Biochemist: The target is a protein-tyrosine-phosphatase from Streptomycetaceae: MSVSRYRVCFVCTGNICRSPMAESVFRRALADRGLDGRVVVASAGTGGWHTGEPADPRATAALLAAGYDAGHTARQFRVDWFGRYDLVVALDRGHQRQLLRMAPTDQDILKIRLLRSFDPAAGPDGPDGPDVDVPDPYYGPDSGFEECLELIEAAMPGLLEAVAEQLGEPLAEKDPTP

The starting binder is an antibody Fv: VH: EVQLQESGPSLVKPSQTLSLTCSVTGDSVSVNLWSWIRKFPGNKLEYMGYINHDGTRYYHPSLKSRISITRDTSKNQYYLQLNSVTTEDTATYYCARFVEDYWGQGTSVTVSS VL: DIVLTQSPATLSVTPGDSVSLSCRASQSVLNVLHWYQQKSHESPRLLIKYANQLESGIPSRFSGSGSGTDFTLSINSVETEDFGMYFCQQDKSSPVTFGGGTKLEIK

Computed backbone of the complex, before any changes:
Amino acid sequence: MSVSRYRVCFVCTGNICRSPMAESVFRRALADRGLDGRVVVASAGTGGWHTGEPADPRATAALLAAGYDAGHTARQFRVDWFGRYDLVVALDRGHQRQLLRMAPTDQDILKIRLLRSFDPAAGPDGPDGPDVDVPDPYYGPDSGFEECLELIEAAMPGLLEAVAEQLGEPLAEKDPTP
Amino acid sequence: EVQLQESGPSLVKPSQTLSLTCSVTGDSVSVNLWSWIRKFPGNKLEYMGYINHDGTRYYHPSLKSRISITRDTSKNQYYLQLNSVTTEDTATYYCARFVEDYWGQGTSVTVSS
Amino acid sequence: DIVLTQSPATLSVTPGDSVSLSCRASQSVLNVLHWYQQKSHESPRLLIKYANQLESGIPSRFSGSGSGTDFTLSINSVETEDFGMYFCQQDKSSPVTFGGGTKLEIK
Repeated sequence: MSVSRYRVCFVCTGNICRSPMAESVFRRALADRGLDGRVVVASAGTGGWHTGEPADPRATAALLAAGYDAGHTARQFRVDWFGRYDLVVALDRGHQRQLLRMAPTDQDILKIRLLRSFDPAAGPDGPDGPDVDVPDPYYGPDSGFEECLELIEAAMPGLLEAVAEQLGEPLAEKDPTP
Repeated sequence: EVQLQESGPSLVKPSQTLSLTCSVTGDSVSVNLWSWIRKFPGNKLEYMGYINHDGTRYYHPSLKSRISITRDTSKNQYYLQLNSVTTEDTATYYCARFVEDYWGQGTSVTVSS
Repeated sequence: DIVLTQSPATLSVTPGDSVSLSCRASQSVLNVLHWYQQKSHESPRLLIKYANQLESGIPSRFSGSGSGTDFTLSINSVETEDFGMYFCQQDKSSPVTFGGGTKLEIK
């Protein structure tokens, strides 16, 4: 068993806004590092209201404008899916709590991480406490989707480093300039 | 069997810092989400905050400027620190494991001169 | 903040009666609402999660219903050990909030 794929699932409420954007952004980050053959990336919702639907048109537009793939079919996260993924990434603390209530074992609990816990600028120990949520853009203006995408992108270097460490693949340090 | 036990002072003077310890046995504070909840006179509950296994924290916004929740995995303990207390902080304080399926016995804290 | 309003504040019943306790949210919490019991001199105990999912070890006379803003905890044939306080809690949105409680007491 020389190589196994690491499996990551992003979770938000409906799987049409935040988690499809996170899925697309992370898949591209992996491809840019040559790791896309080593990692399975997926997304799901805590609810099933949108099962079978594509991403919200506004999420699609934000992804395409930034050059990401926007193909998506919404799914509901099920309890047996803790066995299918090595890392379950919640987009906000509400999603995090819902997944924790669902997880049947301590090993499944440890798979649940908050997306912005990977963003060093979001620091969990700051004097004002961390703002670790990616806000729900669904009921707001279109600019909320661009802001959501920016917060997602900011967490990707830390997430990528964590996943690469699990693969035993130290990352070549990326030049910090654009 | 998971057990949680609060310890700390039962009397604190106004303007001082309230410091409580939750000692956990039968589970690890490095796994799961660990909460502080308090019950005021008159049976009102307030969810004060938590620390999760991944290091993320949540603090009730009304407490954010004066609350800190931390842990020590080597002692299997987690802590509440509440600065600048007033008589309105008089309550029974509980530690609890998420999904609040295991609670400590609670410790009564009075803030009085 | 999402405010949870529980009614009635006190409910006086005889063992064997069936009762319903109301929790109303100021805005939708979807199904992310939980019910707790606290008996005198005890710590709170989780009864129901996600509006209608009975926690392991909780007697089947307890049930929950509702979604969105209106939720109900029902107790079929109240037993003497059921007297105490009942609280609803939402953790869909920050801040996490509790209702003011309903006291279930013997008539």

How does it sit?

Structural biologist: The structures and outcomes here are all computed predictions, untested by experiment. H: and L: mark the binder's heavy and light chains, each numbered sequentially; unprefixed residues are the target's.

The Fv straddles the helix carrying Arg97, Leu100 and Arg101. H:Phe98 lies against these, while H:Glu100 and L:Asp91 form salt bridges with Arg101. CDR-H2 reaches the strand from Ile112 to Leu114.

Biochemist: Does H:F98E with H:E100M, replacing that helix-facing ring and a partner of Arg101, favour binding or disfavour it?

Structural biologist: It strongly disfavours it, by prediction. No reliable pose emerges. Lost packing or a misplaced charge could be responsible, but the swaps can't be separated.

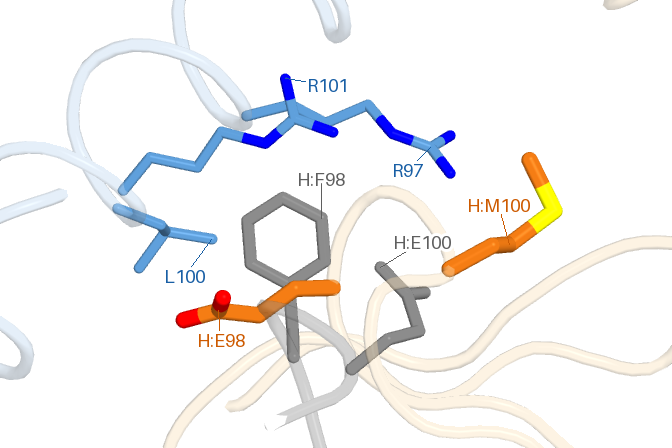
H:F98E and H:E100M beside Arg97, Leu100 and Arg101, with old side chains gray, new ones orange and target residues blue. Dashes in these pictures mark polar contacts in a single prediction; some don't hold up in repeat predictions, and the text doesn't count them.

Biochemist: H:Leu33 rests on Leu100. L:Asp91, besides pairing with Arg101, lies against Arg97 and makes a backbone hydrogen bond to it. What's H:L33E with L:D91P likely to do?

Structural biologist: Likely diminish binding greatly. The mutant can't be placed with confidence. Plausibly glutamate suits a hydrophobic neighbour poorly, while proline removes a charge and constrains the backbone.

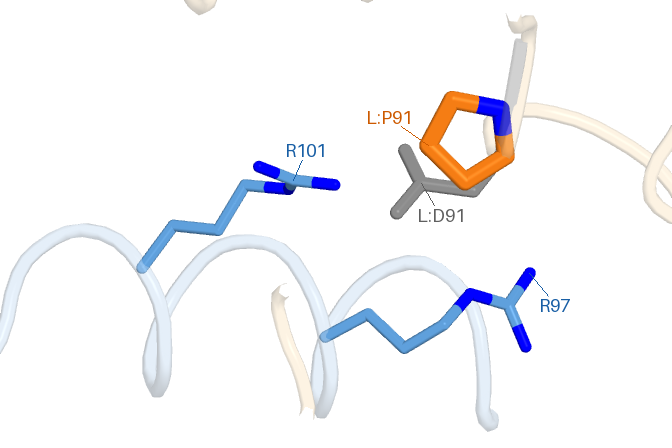
L:D91P laid onto the baseline pose near Arg97 and Arg101.

Biochemist: Hypothetically, would H:E100N alone, at that salt bridge to Arg101, make binding worse or better?

Structural biologist: Far worse, as modelled, with no dependable pose. Asparagine is shorter and neutral, suggesting that the loop, as currently built, needs an acid reaching Arg101.

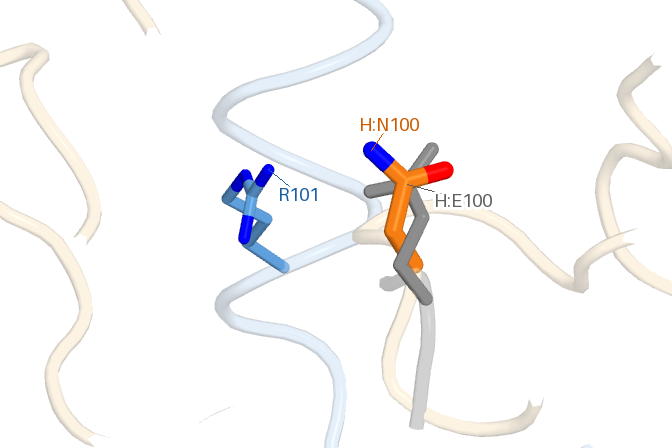
H:E100N laid onto the baseline pose beside Arg101.

Biochemist: H:Thr56 hydrogen-bonds to Gln96 and touches Leu114 and Ser117. What is the expected effect of H:T56V, together with L:D91W at the arginine-binding aspartate?

Structural biologist: Expected to diminish binding sharply. The arrangement is uncertain. Valine lacks threonine's hydroxyl, and tryptophan puts bulk where a charge was; either could hurt.

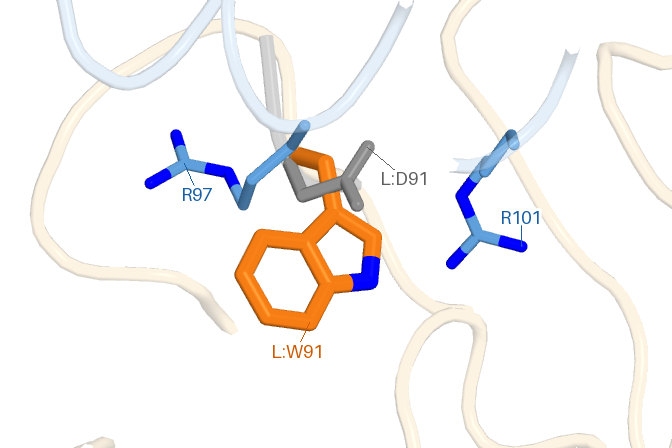
L:D91W superimposed on the baseline pose with Arg97 and Arg101.

Biochemist: L:Tyr50 hydrogen-bonds to the Gln98 backbone and leans on Gln98 and Arg101. Does L:Y50F favour binding or disfavour it?

Structural biologist: It favours it in the prediction, and becomes the baseline. The ring keeps its packing and adds Met102, while L:Lys49 gains a hydrogen bond to the Arg101 backbone. H:Tyr58 slips off Arg93. Shedding the hydroxyl may let the ring settle against the nonpolar methionine.

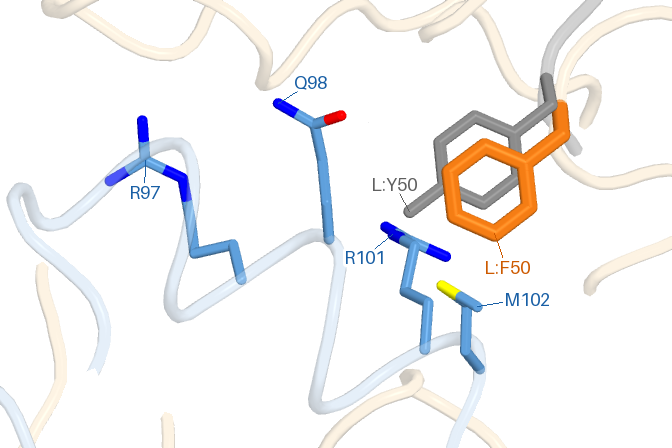
L:Y50F among Arg97, Gln98, Arg101 and Met102.

Biochemist: H:Asn52 only grazes Gln96 and Leu100. What's H:N52Y likely to do alongside L:D91N, at the bridge to Arg101?

Structural biologist: Likely diminish binding greatly. There's no trustworthy pose to inspect. Asparagine keeps aspartate's shape without its charge, which may matter, but tyrosine could also fit poorly.

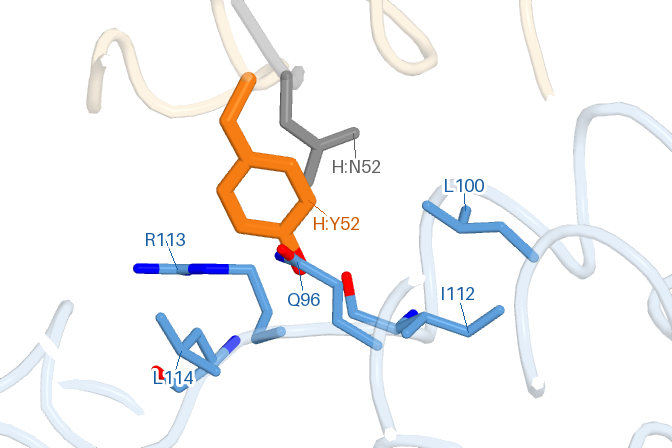
H:N52Y laid onto the baseline pose amid Gln96, Leu100, Ile112, Arg113 and Leu114.

Biochemist: Suppose H:N52F at that same loose contact, plus L:L30D, where leucine touches Trp49. Worse or better?

Structural biologist: Better, as computed, so both join the baseline. H:Phe52 nestles against Gln96, Leu100 and Ile112, and Gln96 trades its hydrogen bond with H:Asp54 for one with H:Tyr50. L:Asp30 merely brushes Thr13. Filling a partly hydrophobic gap seems the likelier explanation, though neither swap is isolated.

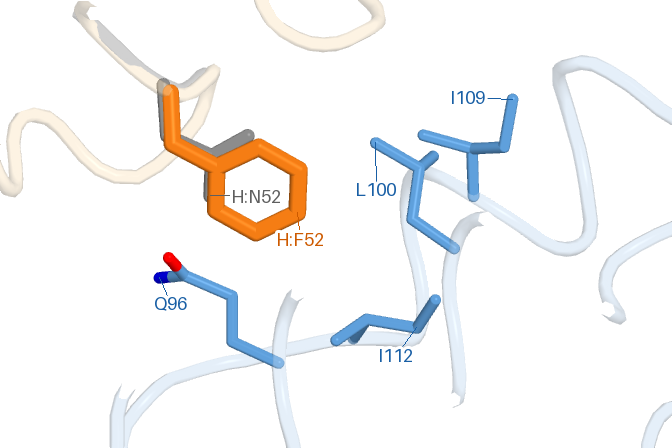
H:N52F with Gln96, Leu100, Ile109 and Ile112.

Biochemist: H:Asp27 sits near Asp106, negative beside negative. What should we expect from H:D27N?

Structural biologist: Essentially no effect on predicted binding, so the baseline stays. Asparagine hydrogen-bonds to Asp106, and H:Phe52 replaces H:Asn32 against Ile109. Perhaps water already screens the repulsion.

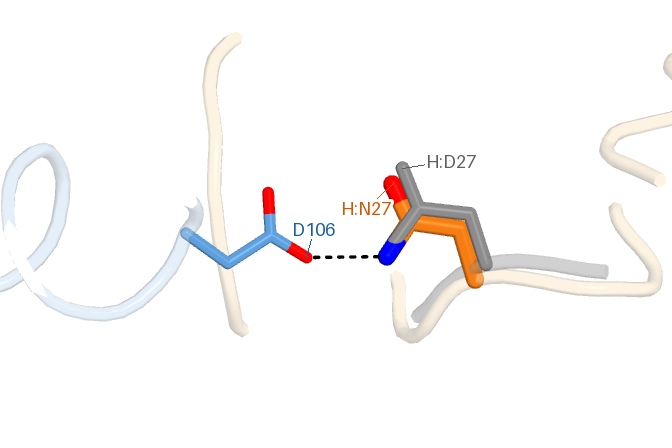
H:D27N next to Asp106.

Biochemist: Does H:D27R, opposite Asp106 again, favour or disfavour binding when paired with H:Y58W, whose tyrosine has an on-and-off contact with Arg93?

Structural biologist: The pair is predicted to disfavour it. Arginine forms a salt bridge with Asp106, tryptophan lies on Arg93, and H:Asp54 reaches Ser117. However, H:Tyr50 loses packing against Gln96, and H:His53 against Leu110. Those losses may outweigh the new bridge.

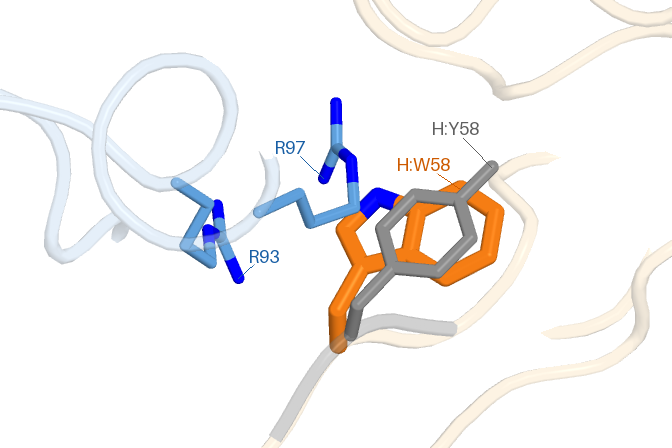
H:Y58W near Arg93 and Arg97.

Biochemist: H:Val99 now just skims Arg101. What's H:V99I likely to do?

Structural biologist: Likely nothing, and valine stays. Isoleucine touches Arg101 just as lightly, so its extra carbon apparently finds nothing useful.

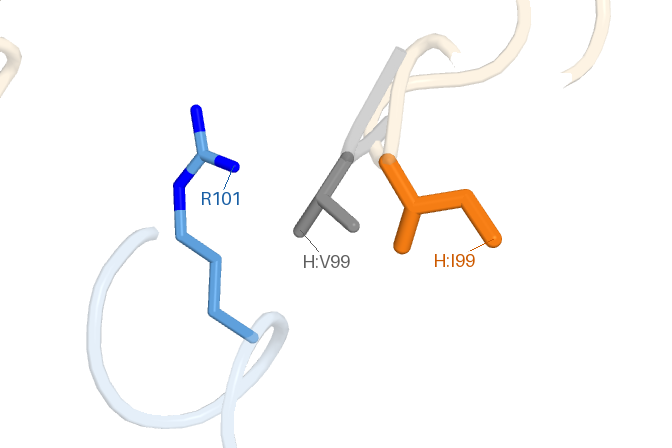
H:V99I beside Arg101.

Biochemist: Back to the threonine against Gln96, Leu114 and Ser117, and the aspartate against Arg97 and Arg101. Would H:T56F with L:D91G bind worse or better?

Structural biologist: Far worse, by prediction, without a credible pose. Phenylalanine might crowd threonine's site, while glycine removes the acid and may loosen the loop.

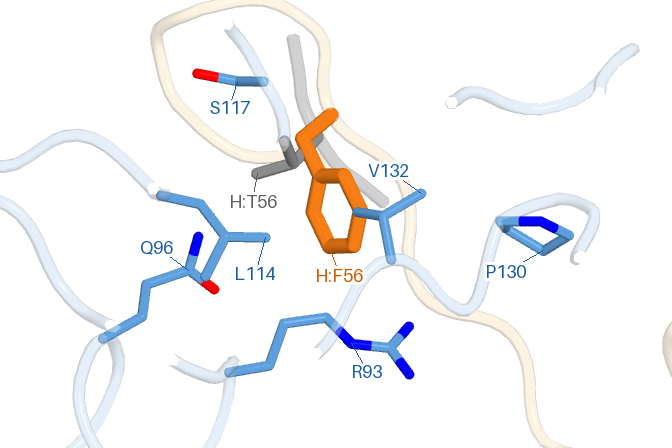
H:T56F superimposed on the baseline pose near Arg93, Gln96, Leu114 and Ser117.

Biochemist: H:Phe52 contacts Gln96, Leu100 and Ile112. What is the expected effect of H:F52L, with L:D91Q facing Arg101?

Structural biologist: Expected to diminish binding severely. Placement is again unresolved. Every mutant lacking L:Asp91 fares badly, which implicates that acid, although each carries another swap too.

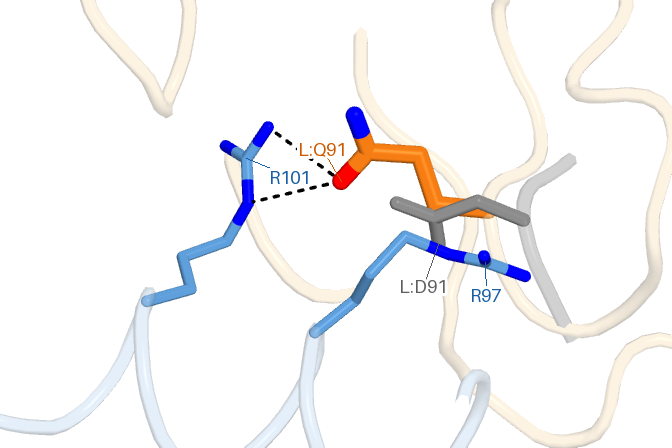
L:D91Q with Arg97 and Arg101.

Biochemist: Does H:F52I at that same site, with H:L33E where leucine meets Leu100, favour binding or disfavour it?

Structural biologist: It heavily disfavours it in the model. Isoleucine retains only Gln96, and glutamate hardly reaches Arg97 or Leu100. H:Tyr50 and H:Thr56 lose their hydrogen bonds to Gln96, although L:Asp91 gains a salt bridge with Arg97. I infer that thinning the hydrophobic patch also unsettles its polar neighbours.

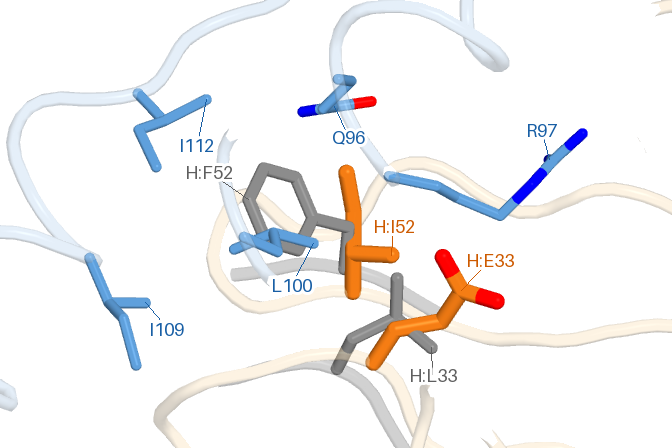
H:F52I and H:L33E around Gln96, Arg97, Leu100, Ile109 and Ile112.

Biochemist: H:Phe98 still lies against Arg97, Leu100 and Arg101, while H:Glu100 has no consistent contact in this baseline. What's H:F98G with H:E100S likely to do?

Structural biologist: Likely enhance binding, and both are carried forward. Glycine only grazes Leu100, and serine Arg101. But H:Val99 now meets Arg97, and H:Asp101 forms a salt bridge with Arg101. H:Phe52 leaves Leu100, and H:Asn32 leaves Ile109. The loop probably rearranges so that a neighbouring acid serves the arginine, which could explain why losing glutamate is tolerated here but not in the starting design.

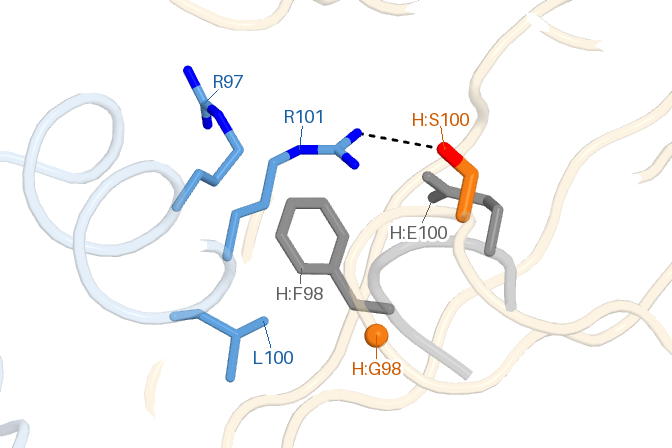
H:F98G and H:E100S beside Arg97, Leu100 and Arg101.

Biochemist: H:Tyr50 rests against Gln96 and Arg97 and hydrogen-bonds to them. Hypothetically, would H:Y50F make binding worse or better?

Structural biologist: Worse, as predicted, so tyrosine stays. Phenylalanine touches Arg93, Gln96 and Arg97, while H:Asn32 regains Ile109 and H:Tyr58 regains Arg93, but the hydrogen bonds vanish. Unlike the hydroxyl of L:Tyr50, this one seems worth more than the added packing.

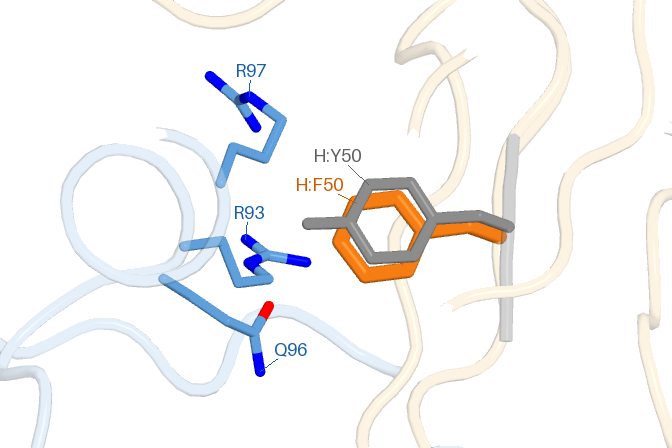
H:Y50F among Arg93, Gln96 and Arg97.

Biochemist: Which design is best overall?

Structural biologist: The one carrying H:N52F, H:F98G, H:E100S, L:L30D and L:Y50F: VH: EVQLQESGPSLVKPSQTLSLTCSVTGDSVSVNLWSWIRKFPGNKLEYMGYIFHDGTRYYHPSLKSRISITRDTSKNQYYLQLNSVTTEDTATYYCARGVSDYWGQGTSVTVSS VL: DIVLTQSPATLSVTPGDSVSLSCRASQSVDNVLHWYQQKSHESPRLLIKFANQLESGIPSRFSGSGSGTDFTLSINSVETEDFGMYFCQQDKSSPVTFGGGTKLEIK

Its predicted binding is far better than the starting design's, with a confidently modelled interface. In that structure L:Asp30 lies against Trp49.

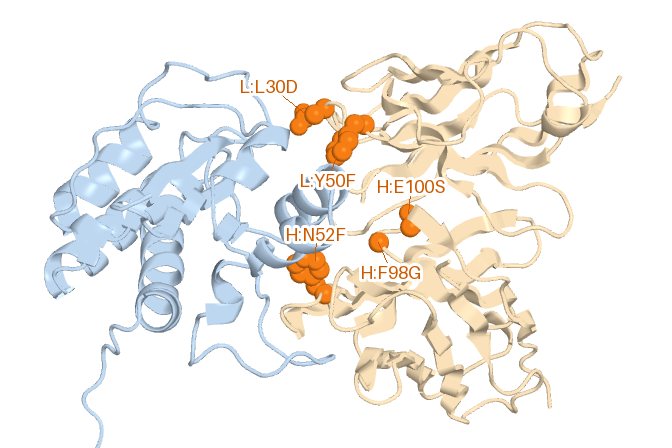
The whole final complex, target pale blue and binder pale orange, with side chains that differ from the start as orange spheres.

Biochemist: What does this target want from a binder?

Structural biologist: The predictions favour acids and hydrogen-bonding groups around its arginines. Arg101 takes L:Asp91 and H:Asp101, supported by L:His34, L:Tyr36 and L:Gln89, and Arg113 takes H:Asp54. H:Tyr50 offers its hydroxyl to Gln96 and Arg97, H:Thr56 also bonds to Gln96, and H:His53 holds the backbone of Ile109 and Ile112.

They also favour nonpolar side chains in between: H:Leu33 on Leu100, H:Phe52 by Ile109 and Ile112, and L:Phe50 by Met102. The small H:Gly98 and H:Ser100 work as a pair, apparently by letting their neighbours engage.

They argue against removing an acid from Arg101 without a replacement, dropping the hydroxyl of H:Tyr50 and, on evidence from paired swaps only, replacing L:Asp91 or putting glutamate at H:Leu33. Courting Asp106 or enlarging H:Val99 to isoleucine shows no predicted benefit.